# Fitting a Minibinder to a Helix-Turn-Helix Protein

The target is a DNA-binding helix-turn-helix protein from Bacillota, possibly a single domain of a larger chain.

Target sequence: MELKNRLQIILDEQHLKQKDFAQAIKVTESYVSNMLNGKRKNISESLAVLIEQTYGYSSQWILTGEGERYITQSRIPELSPTKKRLISEIEKMSDAELDAVLVFINSLDDYKKAFNASDKN

Its binding site is mostly helical, with some loop residues, and mixes aliphatic and aromatic side chains with polar and charged ones. The binder is a 90-residue, three-helix miniprotein.

Starting binder: SEENQRRIKRLIKLFIRKAKRDRRKIRKLLKNKKSPKNRKKIRKLIKDLEVSAIWVYLNVRELRRGGTLDDPEEGNSIIEVLEKEEAEDQ

A model of the two together, with the target as the first chain:
């Protein structure tokens, strides 16, 4: 199974058009089209990890075709605590502006919780 | 390296500015959060900000290790993406 086939599975299962997939992972629509038609046979590890974090597919499976297709949230420690790790590494830079970013990133869950609670009512 | 330190600072600055802009957009939309159109826009903004934060993290980590900025399309790294988004929001 080639990379193009694995990516087509992702698009199909997630009900994504190429345009929407490209926007979600911050690449051009042309880049996605070239992966799906086989002109691009490889993707970067960074991009595979981004797909994993966005949609829950294993970056190893995306890169190589080997291993489990889906991740479990409890089994990906380096990326499951991605928000905590991002916060920790930015804090090491001791930049006062970084404190504002860390507070905002932490508050994203508060926005999601407030929004979802409103939907139930 | 000094170049990587400059890239890290640029990335963080761009991300901070993006987060501030997106927060303002979300707060404005929350004024009428029962609108299905506004709810869809809010979800999209939150998801986009999470994706951007993850991508910034991955690149900062790689640059701190002495690696290179991920640029899968040559000239379309996370720095250029964030700069383009900022220009479009003007």
């Amino acid at each position: 199974m080639e990379l193009k086939n694995r990516l087509q599975i992702i698009l199909d299962e997630q009900h994504l058009k190429q345009k929407d997939f490209a926007q979600a992972i911050k690449v051009t629509e042309s880049y996605v089209s070239n992966m799906l038609n086989g002109k691009r046979k490889n993707i970067s590890e960074s991009l595979a990890v981004l797909i994993e974090q966005t949609y829950g597919y294993s970056s190893q499976w995306i890169l190589t075709g080997e291993g489990e297709r889906y991740i479990t949230q409890s089994r990906i420690p380096e990326l499951s605590p991605t928000k905590k790790r991002l916060i920790s590494e930015i804090e090491k830079m001791s930049d006062a502006e970084l404190d504002a970013v860390l507070v905002f990133i932490n508050s994203l869950d508060d926005y999601k919780k407030a929004f979802n609670a409103s939907d139930k009512n | 390296s000094e170049e990587n330190q400059r890239r890290i600072k640029r990335l963080i600055k761009l991300f901070i500015r993006k987060a501030k802009r997106d927060r303002r957009k979300i707060r404005k939309l929350l004024k009428n959060k029962k609108s299905p159109k506004n709810r869809k826009k809010i979800r999209k903004l939150i998801k986009d900000l999470e994706v951007s934060a993850i991508w910034v993290y991955l690149n900062v980590r790689e640059l701190r290790r002495g690696g290179t900025l991920d640029d899968p399309e040559e000239g379309n790294s996370i720095i250029e993406v964030l700069e383009k988004e900022e220009a479009e929001d003007q």

All structures and binding outcomes here are predictions, with no affinity measurements behind them. Each round mutates the best binder so far, called the current lead, and is judged against it.

## Round 1

Isoleucine 16 to leucine alters a first-helix residue with no steady target contact. The modelled interface holds level, and the starting design remains the current lead. Leu16 also finds no partner. The binder shifts, gaining contacts with target Leu108 and Phe115 while losing others.

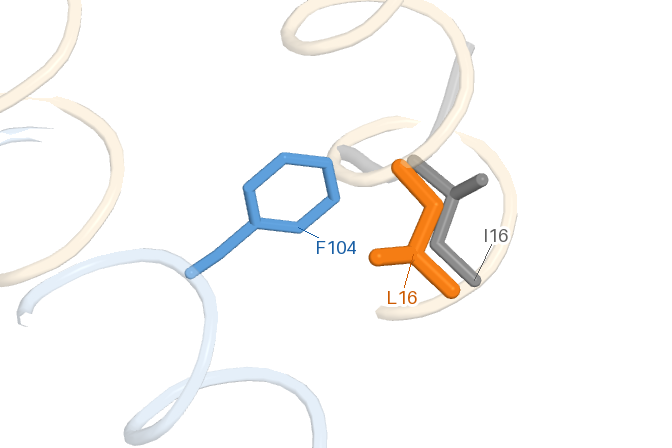
Isoleucine 16 to leucine near target Phe104, with the old side chain gray, the new one orange and target residues blue. Throughout, dashed lines are the polar contacts of just the one model drawn; the text counts only contacts that most of the models share.

## Round 2

Lysine 13 to arginine comes with valine 56 to isoleucine; neither original residue steadily touches the target. The modelled interface deteriorates, and both are dropped. These substitutions are conservative, but the variant has no reliable pose from which to read a cause.

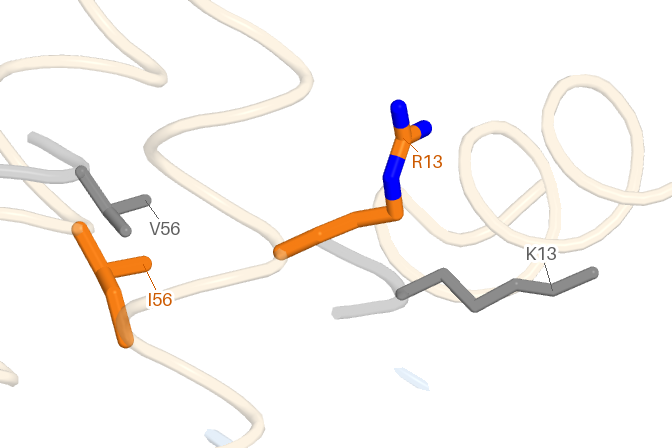
Valine 56 to isoleucine and lysine 13 to arginine, with no target residue close enough to draw.

## Round 3

Alanine 19 to isoleucine and isoleucine 46 to tryptophan enlarge two side chains that lack stable contacts. The pair is set aside because the modelled interface worsens. The added bulk may crowd the target, though the binder's placement is too uncertain to tell.

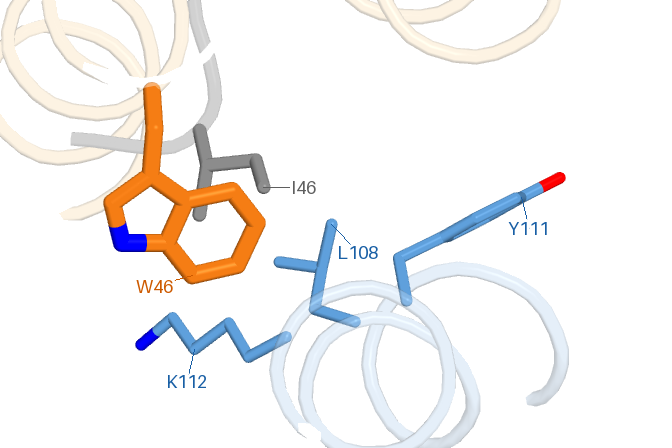
Isoleucine 46 to tryptophan, overlaid on the earlier pose beside target Leu108, Tyr111 and Lys112.

## Round 4

The mutations are lysine 33 to leucine, aspartate 70 to glutamate and asparagine 76 to aspartate. Lys33 has no steady partner, Asp70 hydrogen-bonds to target Ser44 and packs against Ser46, and Asn76 grazes target residues 26–28.

The modelled interface is about as good as before, so the current lead stays. In a shifted pose, Leu33 reaches target Phe115, but Glu70 only brushes target Ser44 and Asp76 loses touch. Gains and losses plausibly cancel.

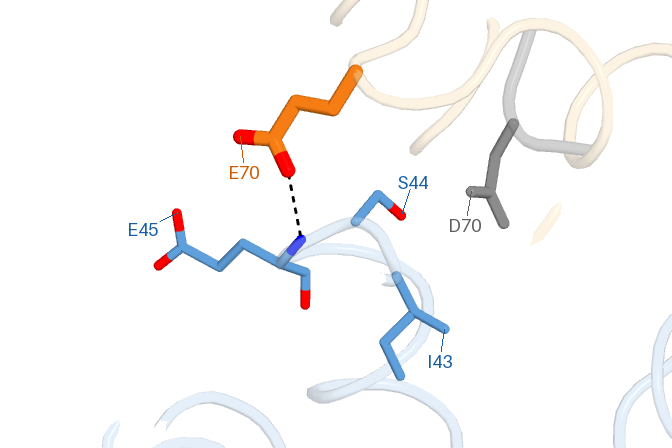
Aspartate 70 to glutamate beside target Ile43, Ser44 and Glu45.

## Round 5

Arginine 23 to leucine replaces an unengaged first-helix residue. With no real change in the modelled interface, it is not kept. Leu23 settles against target Phe104 and Tyr111, a natural hydrophobic match. However, the binder moves and loses contacts with target Thr28 and Tyr31, perhaps offsetting the benefit.

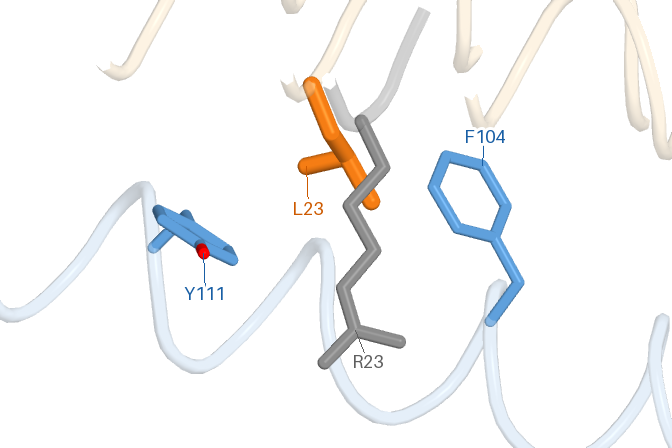
Arginine 23 to leucine with target Phe104 and Tyr111.

## Round 6

Arginine 23 to lysine, leucine 49 to valine and glutamate 50 to arginine all affect residues without steady contacts. The modelled interface deteriorates, and none is retained. No dependable pose emerges, so the charge reversal at 50 cannot be blamed over the other mutations.

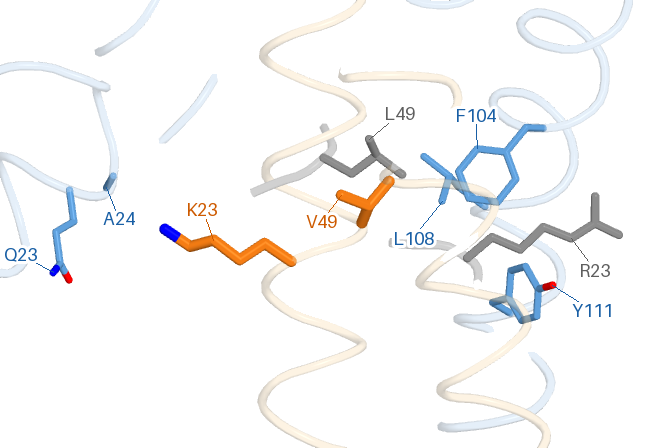
Arginine 23 to lysine and leucine 49 to valine, overlaid on the earlier pose near target Phe104, Leu108 and Tyr111.

## Round 7

Alanine 19 to arginine and isoleucine 26 to valine change two first-helix residues with no lasting hold on the target. The modelled interface neither gains nor loses, leaving the current lead in place. The pose is uncertain, so this is weak evidence that either mutation is tolerated.

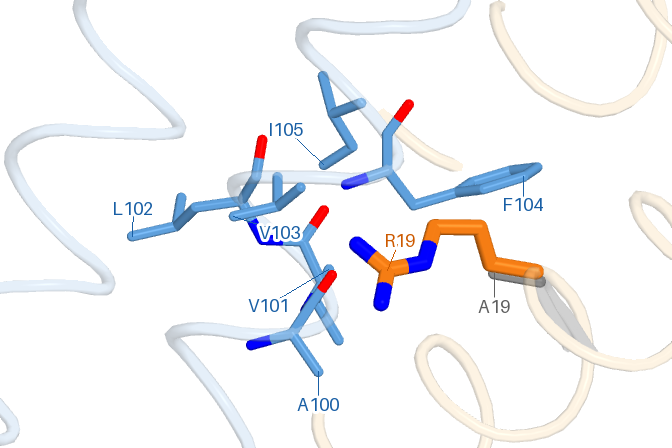
Alanine 19 to arginine, overlaid on the earlier pose beside target residues Ala100 to Ile105.

## Round 8

Arginine 23 to lysine returns, now with valine 51 to alanine. Arg23 is unengaged, while second-helix Val51 rests against target Lys26 and Leu50. The modelled interface weakens, and the pair is discarded. No pose is trustworthy. Alanine may leave a gap, but Lys23 has now appeared in two poorer variants and could also contribute.

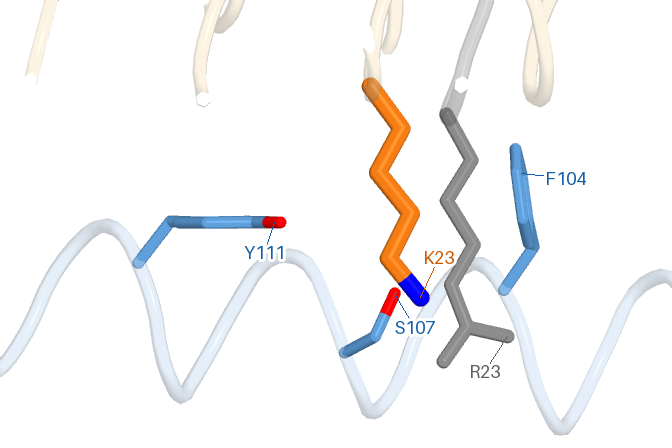
Arginine 23 to lysine near target Phe104, Ser107 and Tyr111.

## Round 9

This round combines lysine 33 to tyrosine, leucine 58 to histidine and glutamate 73 to phenylalanine. Lys33 has no regular partner, Leu58 packs against target Val49, and Glu73 hydrogen-bonds to target Thr28 and lies against Tyr31.

The modelled interface deteriorates, and all three are dropped. The pose is unresolved, but histidine is a polar substitute for leucine and phenylalanine cannot make glutamate's hydrogen bonds; either could be costly.

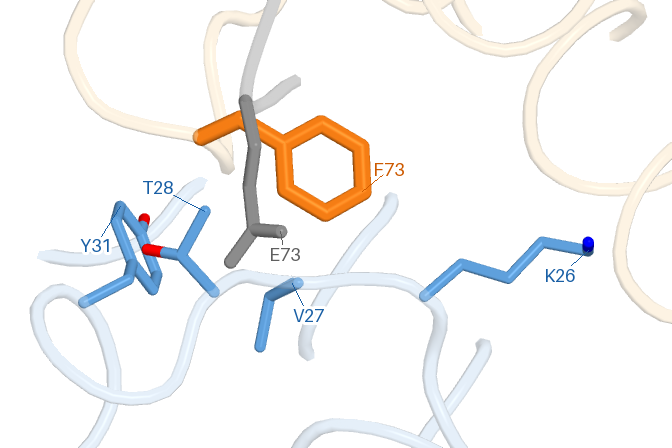
Glutamate 73 to phenylalanine with target Lys26, Val27, Thr28 and Tyr31.

## Round 10

Leucine 58 to alanine, alone, shortens the second-helix side chain that meets target Val49. The modelled interface suffers, so leucine stays. Although the variant cannot be placed reliably, this result and the histidine variant both fit a need for a sizeable hydrophobic group here.

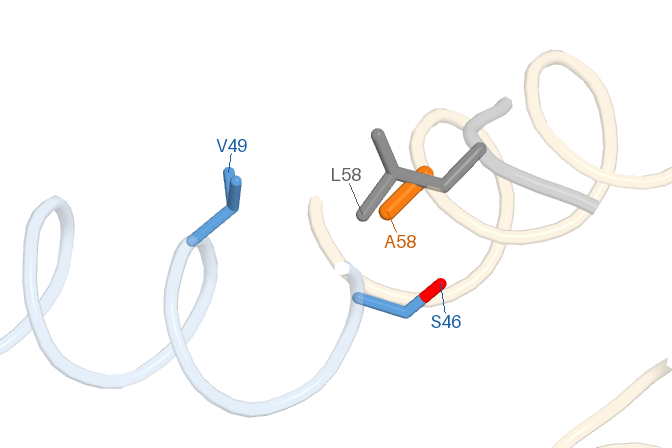
Leucine 58 to alanine beside target Ser46 and Val49.

## Round 11

Arginine 23 to histidine accompanies aspartate 70 to glutamine. Arg23 lacks a partner, whereas Asp70, in a loop, contacts target Ser44 and Ser46. The modelled interface improves, and this variant becomes the current lead.

His23 packs against target Tyr111 and hydrogen-bonds to it, which leucine's side chain could not do. Gln70 touches target Ser44 and bonds to the backbone of Glu45, where a neutral amide may suit better than an acid. As the pose shifts, binder Ile42 meets target Phe115 and binder Trp55 bonds to the backbone of target Ile25. Neither mutation can be credited separately.

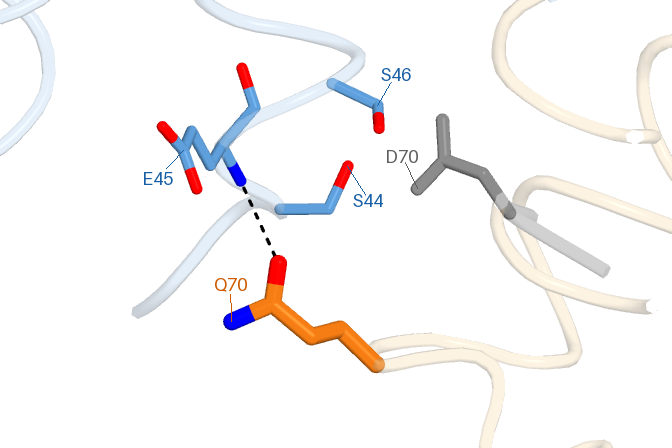
Aspartate 70 to glutamine with target Ser44, Glu45 and Ser46.

## Round 12

Isoleucine 78 to methionine changes a third-helix residue that just brushes target Lys26. The modelled interface improves greatly, and Met78 joins the current lead.

Methionine only grazes target Lys26 and Val27, too little to explain the gain. Its flexible, unbranched chain may let the helices settle differently. Binder Phe15 and Val51 now pack against target Lys26, and binder Arg65 forms a salt bridge with target Glu45, though other contacts lapse.

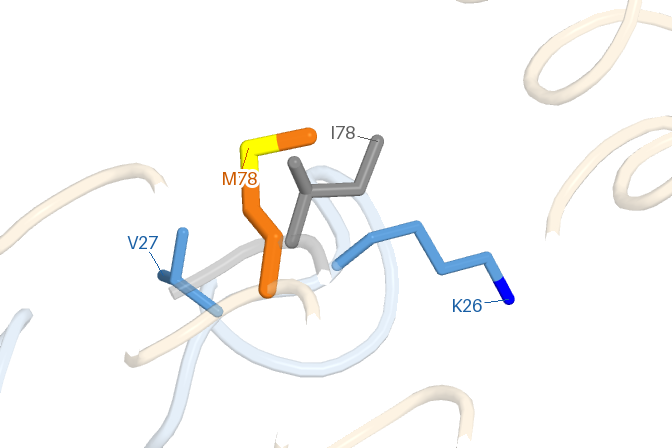
Isoleucine 78 to methionine beside target Lys26 and Val27.

## Round 13

Isoleucine 16 to alanine, arginine 27 to leucine and arginine 39 to threonine replace residues without steady contacts. Together they improve the modelled interface and enter the current lead.

Ala16 lightly touches target Phe104, and the other two remain unengaged. The binder shifts, its Glu85 pairing with target Lys26 as its Val51 lets go. The benefit is probably indirect and cannot be assigned to one mutation.

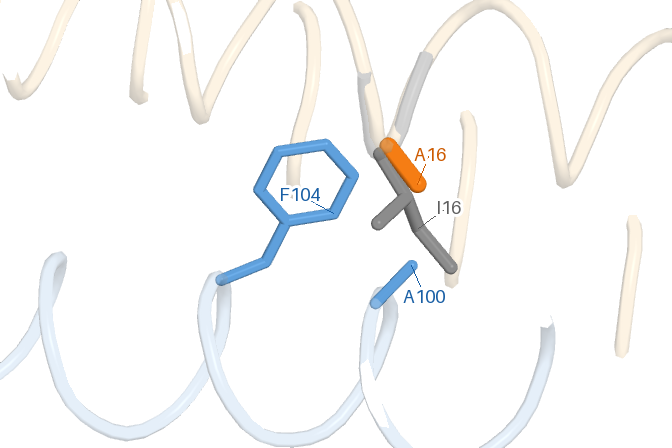
Isoleucine 16 to alanine near target Ala100 and Phe104.

## Round 14

Lysine 9 to arginine swaps a first-helix residue that has no steady partner. The modelled interface is essentially unchanged, and lysine stays. Arg9 keeps the same charge and makes no lasting contact either.

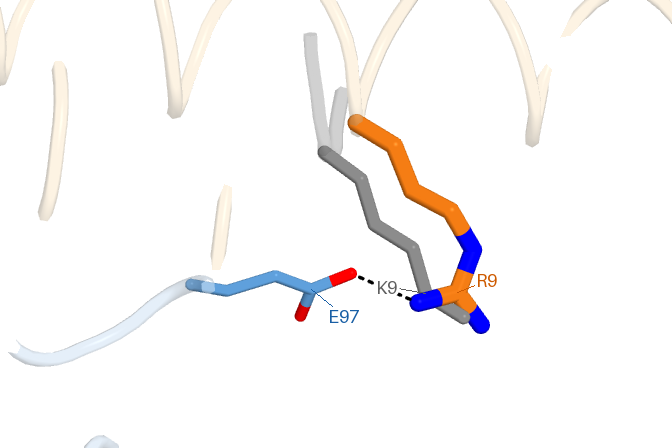
Lysine 9 to arginine near target Glu97.

## Round 15

Serine 77 to glutamate and valine 81 to glutamate alter the third helix. Ser77 hydrogen-bonds to the backbone and side chain of target Thr28 and touches Tyr31; Val81 covers target Lys26, Val27 and Thr28.

The modelled interface deteriorates sharply, and both are rejected. Glu77 keeps the side-chain bond but loses the backbone one, while Glu81 scarcely reaches target Thr28. Binder Glu85 also loses its salt bridge. Long, charged side chains seem ill suited to this close-fitting patch.

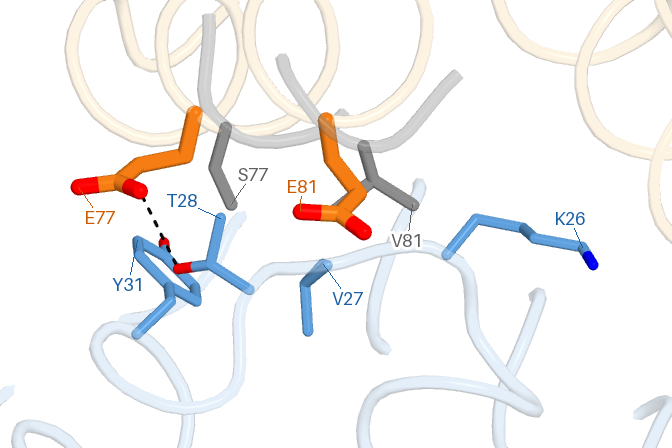
Serine 77 and valine 81 to glutamate, with target Lys26, Val27, Thr28 and Tyr31.

## Round 16

The mutations are lysine 47 to methionine, serine 77 to methionine and methionine 78 to threonine. Lys47 skims target Thr54, Ser77 bonds to target Thr28, and Met78 grazes target Lys26 and Val27.

A steep deterioration of the modelled interface leaves the current lead standing. Met47 still skims Thr54, Met77 packs without hydrogen-bonding, and Thr78 loses contact. The pose shifts, pulling binder Leu58 off target Val49 and Leu50. Losing either the serine hydroxyl or Met78 could be responsible.

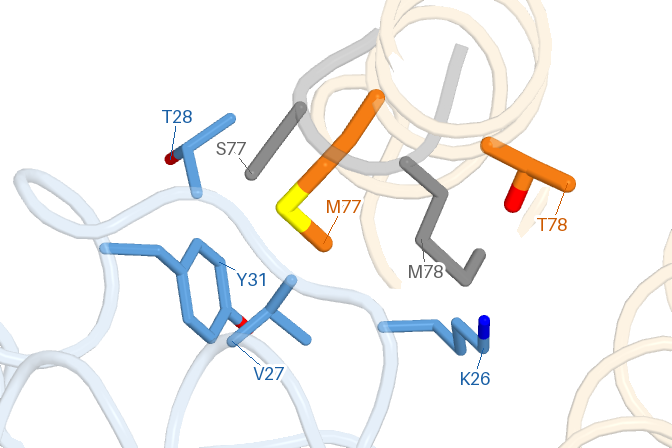
Serine 77 to methionine and methionine 78 to threonine, with target Lys26, Val27, Thr28 and Tyr31.

## Round 17

Valine 81 to glutamate, alone, replaces the residue covering target Lys26, Val27 and Thr28. The modelled interface deteriorates, though less than in round 15, and valine stays. Glu81 packs against Lys26 and Val27 but leaves Thr28 and forms no salt bridge. Burying an unpaired charge is the likely cost, and the milder loss suggests that Glu77 added to the earlier one.

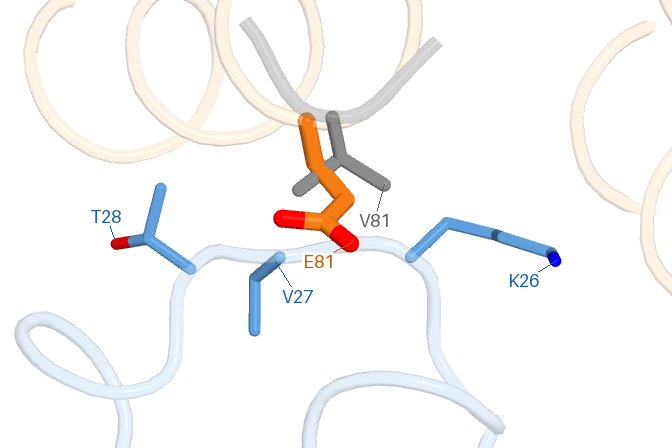
Valine 81 to glutamate with target Lys26, Val27 and Thr28.

## What the Target Wants

The best design comes from round 13 and carries Ala16, His23, Leu27, Thr39, Gln70 and Met78. Its modelled interface is confidently placed and far better than the starting one.

Final binder: SEENQRRIKRLIKLFARKAKRDHRKILKLLKNKKSPKNTKKIRKLIKDLEVSAIWVYLNVRELRRGGTLQDPEEGNSMIEVLEKEEAEDQ

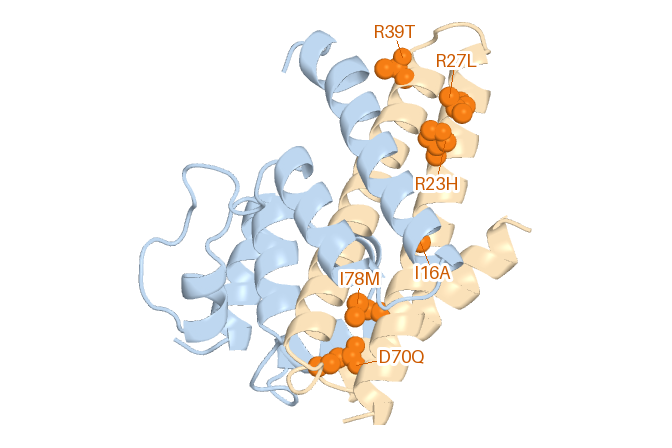
The final complex, with the target pale blue, the binder pale orange and side chains that differ from the start as orange spheres.

The predictions favor a hydrophobic second-helix face, with binder Ile54, Trp55 and Leu58 covering target Leu50 and its neighbors. Around target Lys26, they favor nonpolar packing from Phe15 and Val81, salt bridges from Asp48 and Glu85, and methionine at 78. Target Thr28 appears to prefer a small hydrogen-bonding partner, binder Ser77.

Along the target's C-terminal helix, the favored design puts His23, a polar ring, against Tyr111, and the aliphatic Ile42 and Ile46 against Phe115. Complementary charges complete the modelled interface, including binder Arg61 and Arg65 with target Glu45, and binder Asp71 and Glu73 with target Arg40, though these pairs were not tested singly.

The predictions argue against shrinking Leu58 or placing an acid at 81 and, less directly, against long side chains at 77.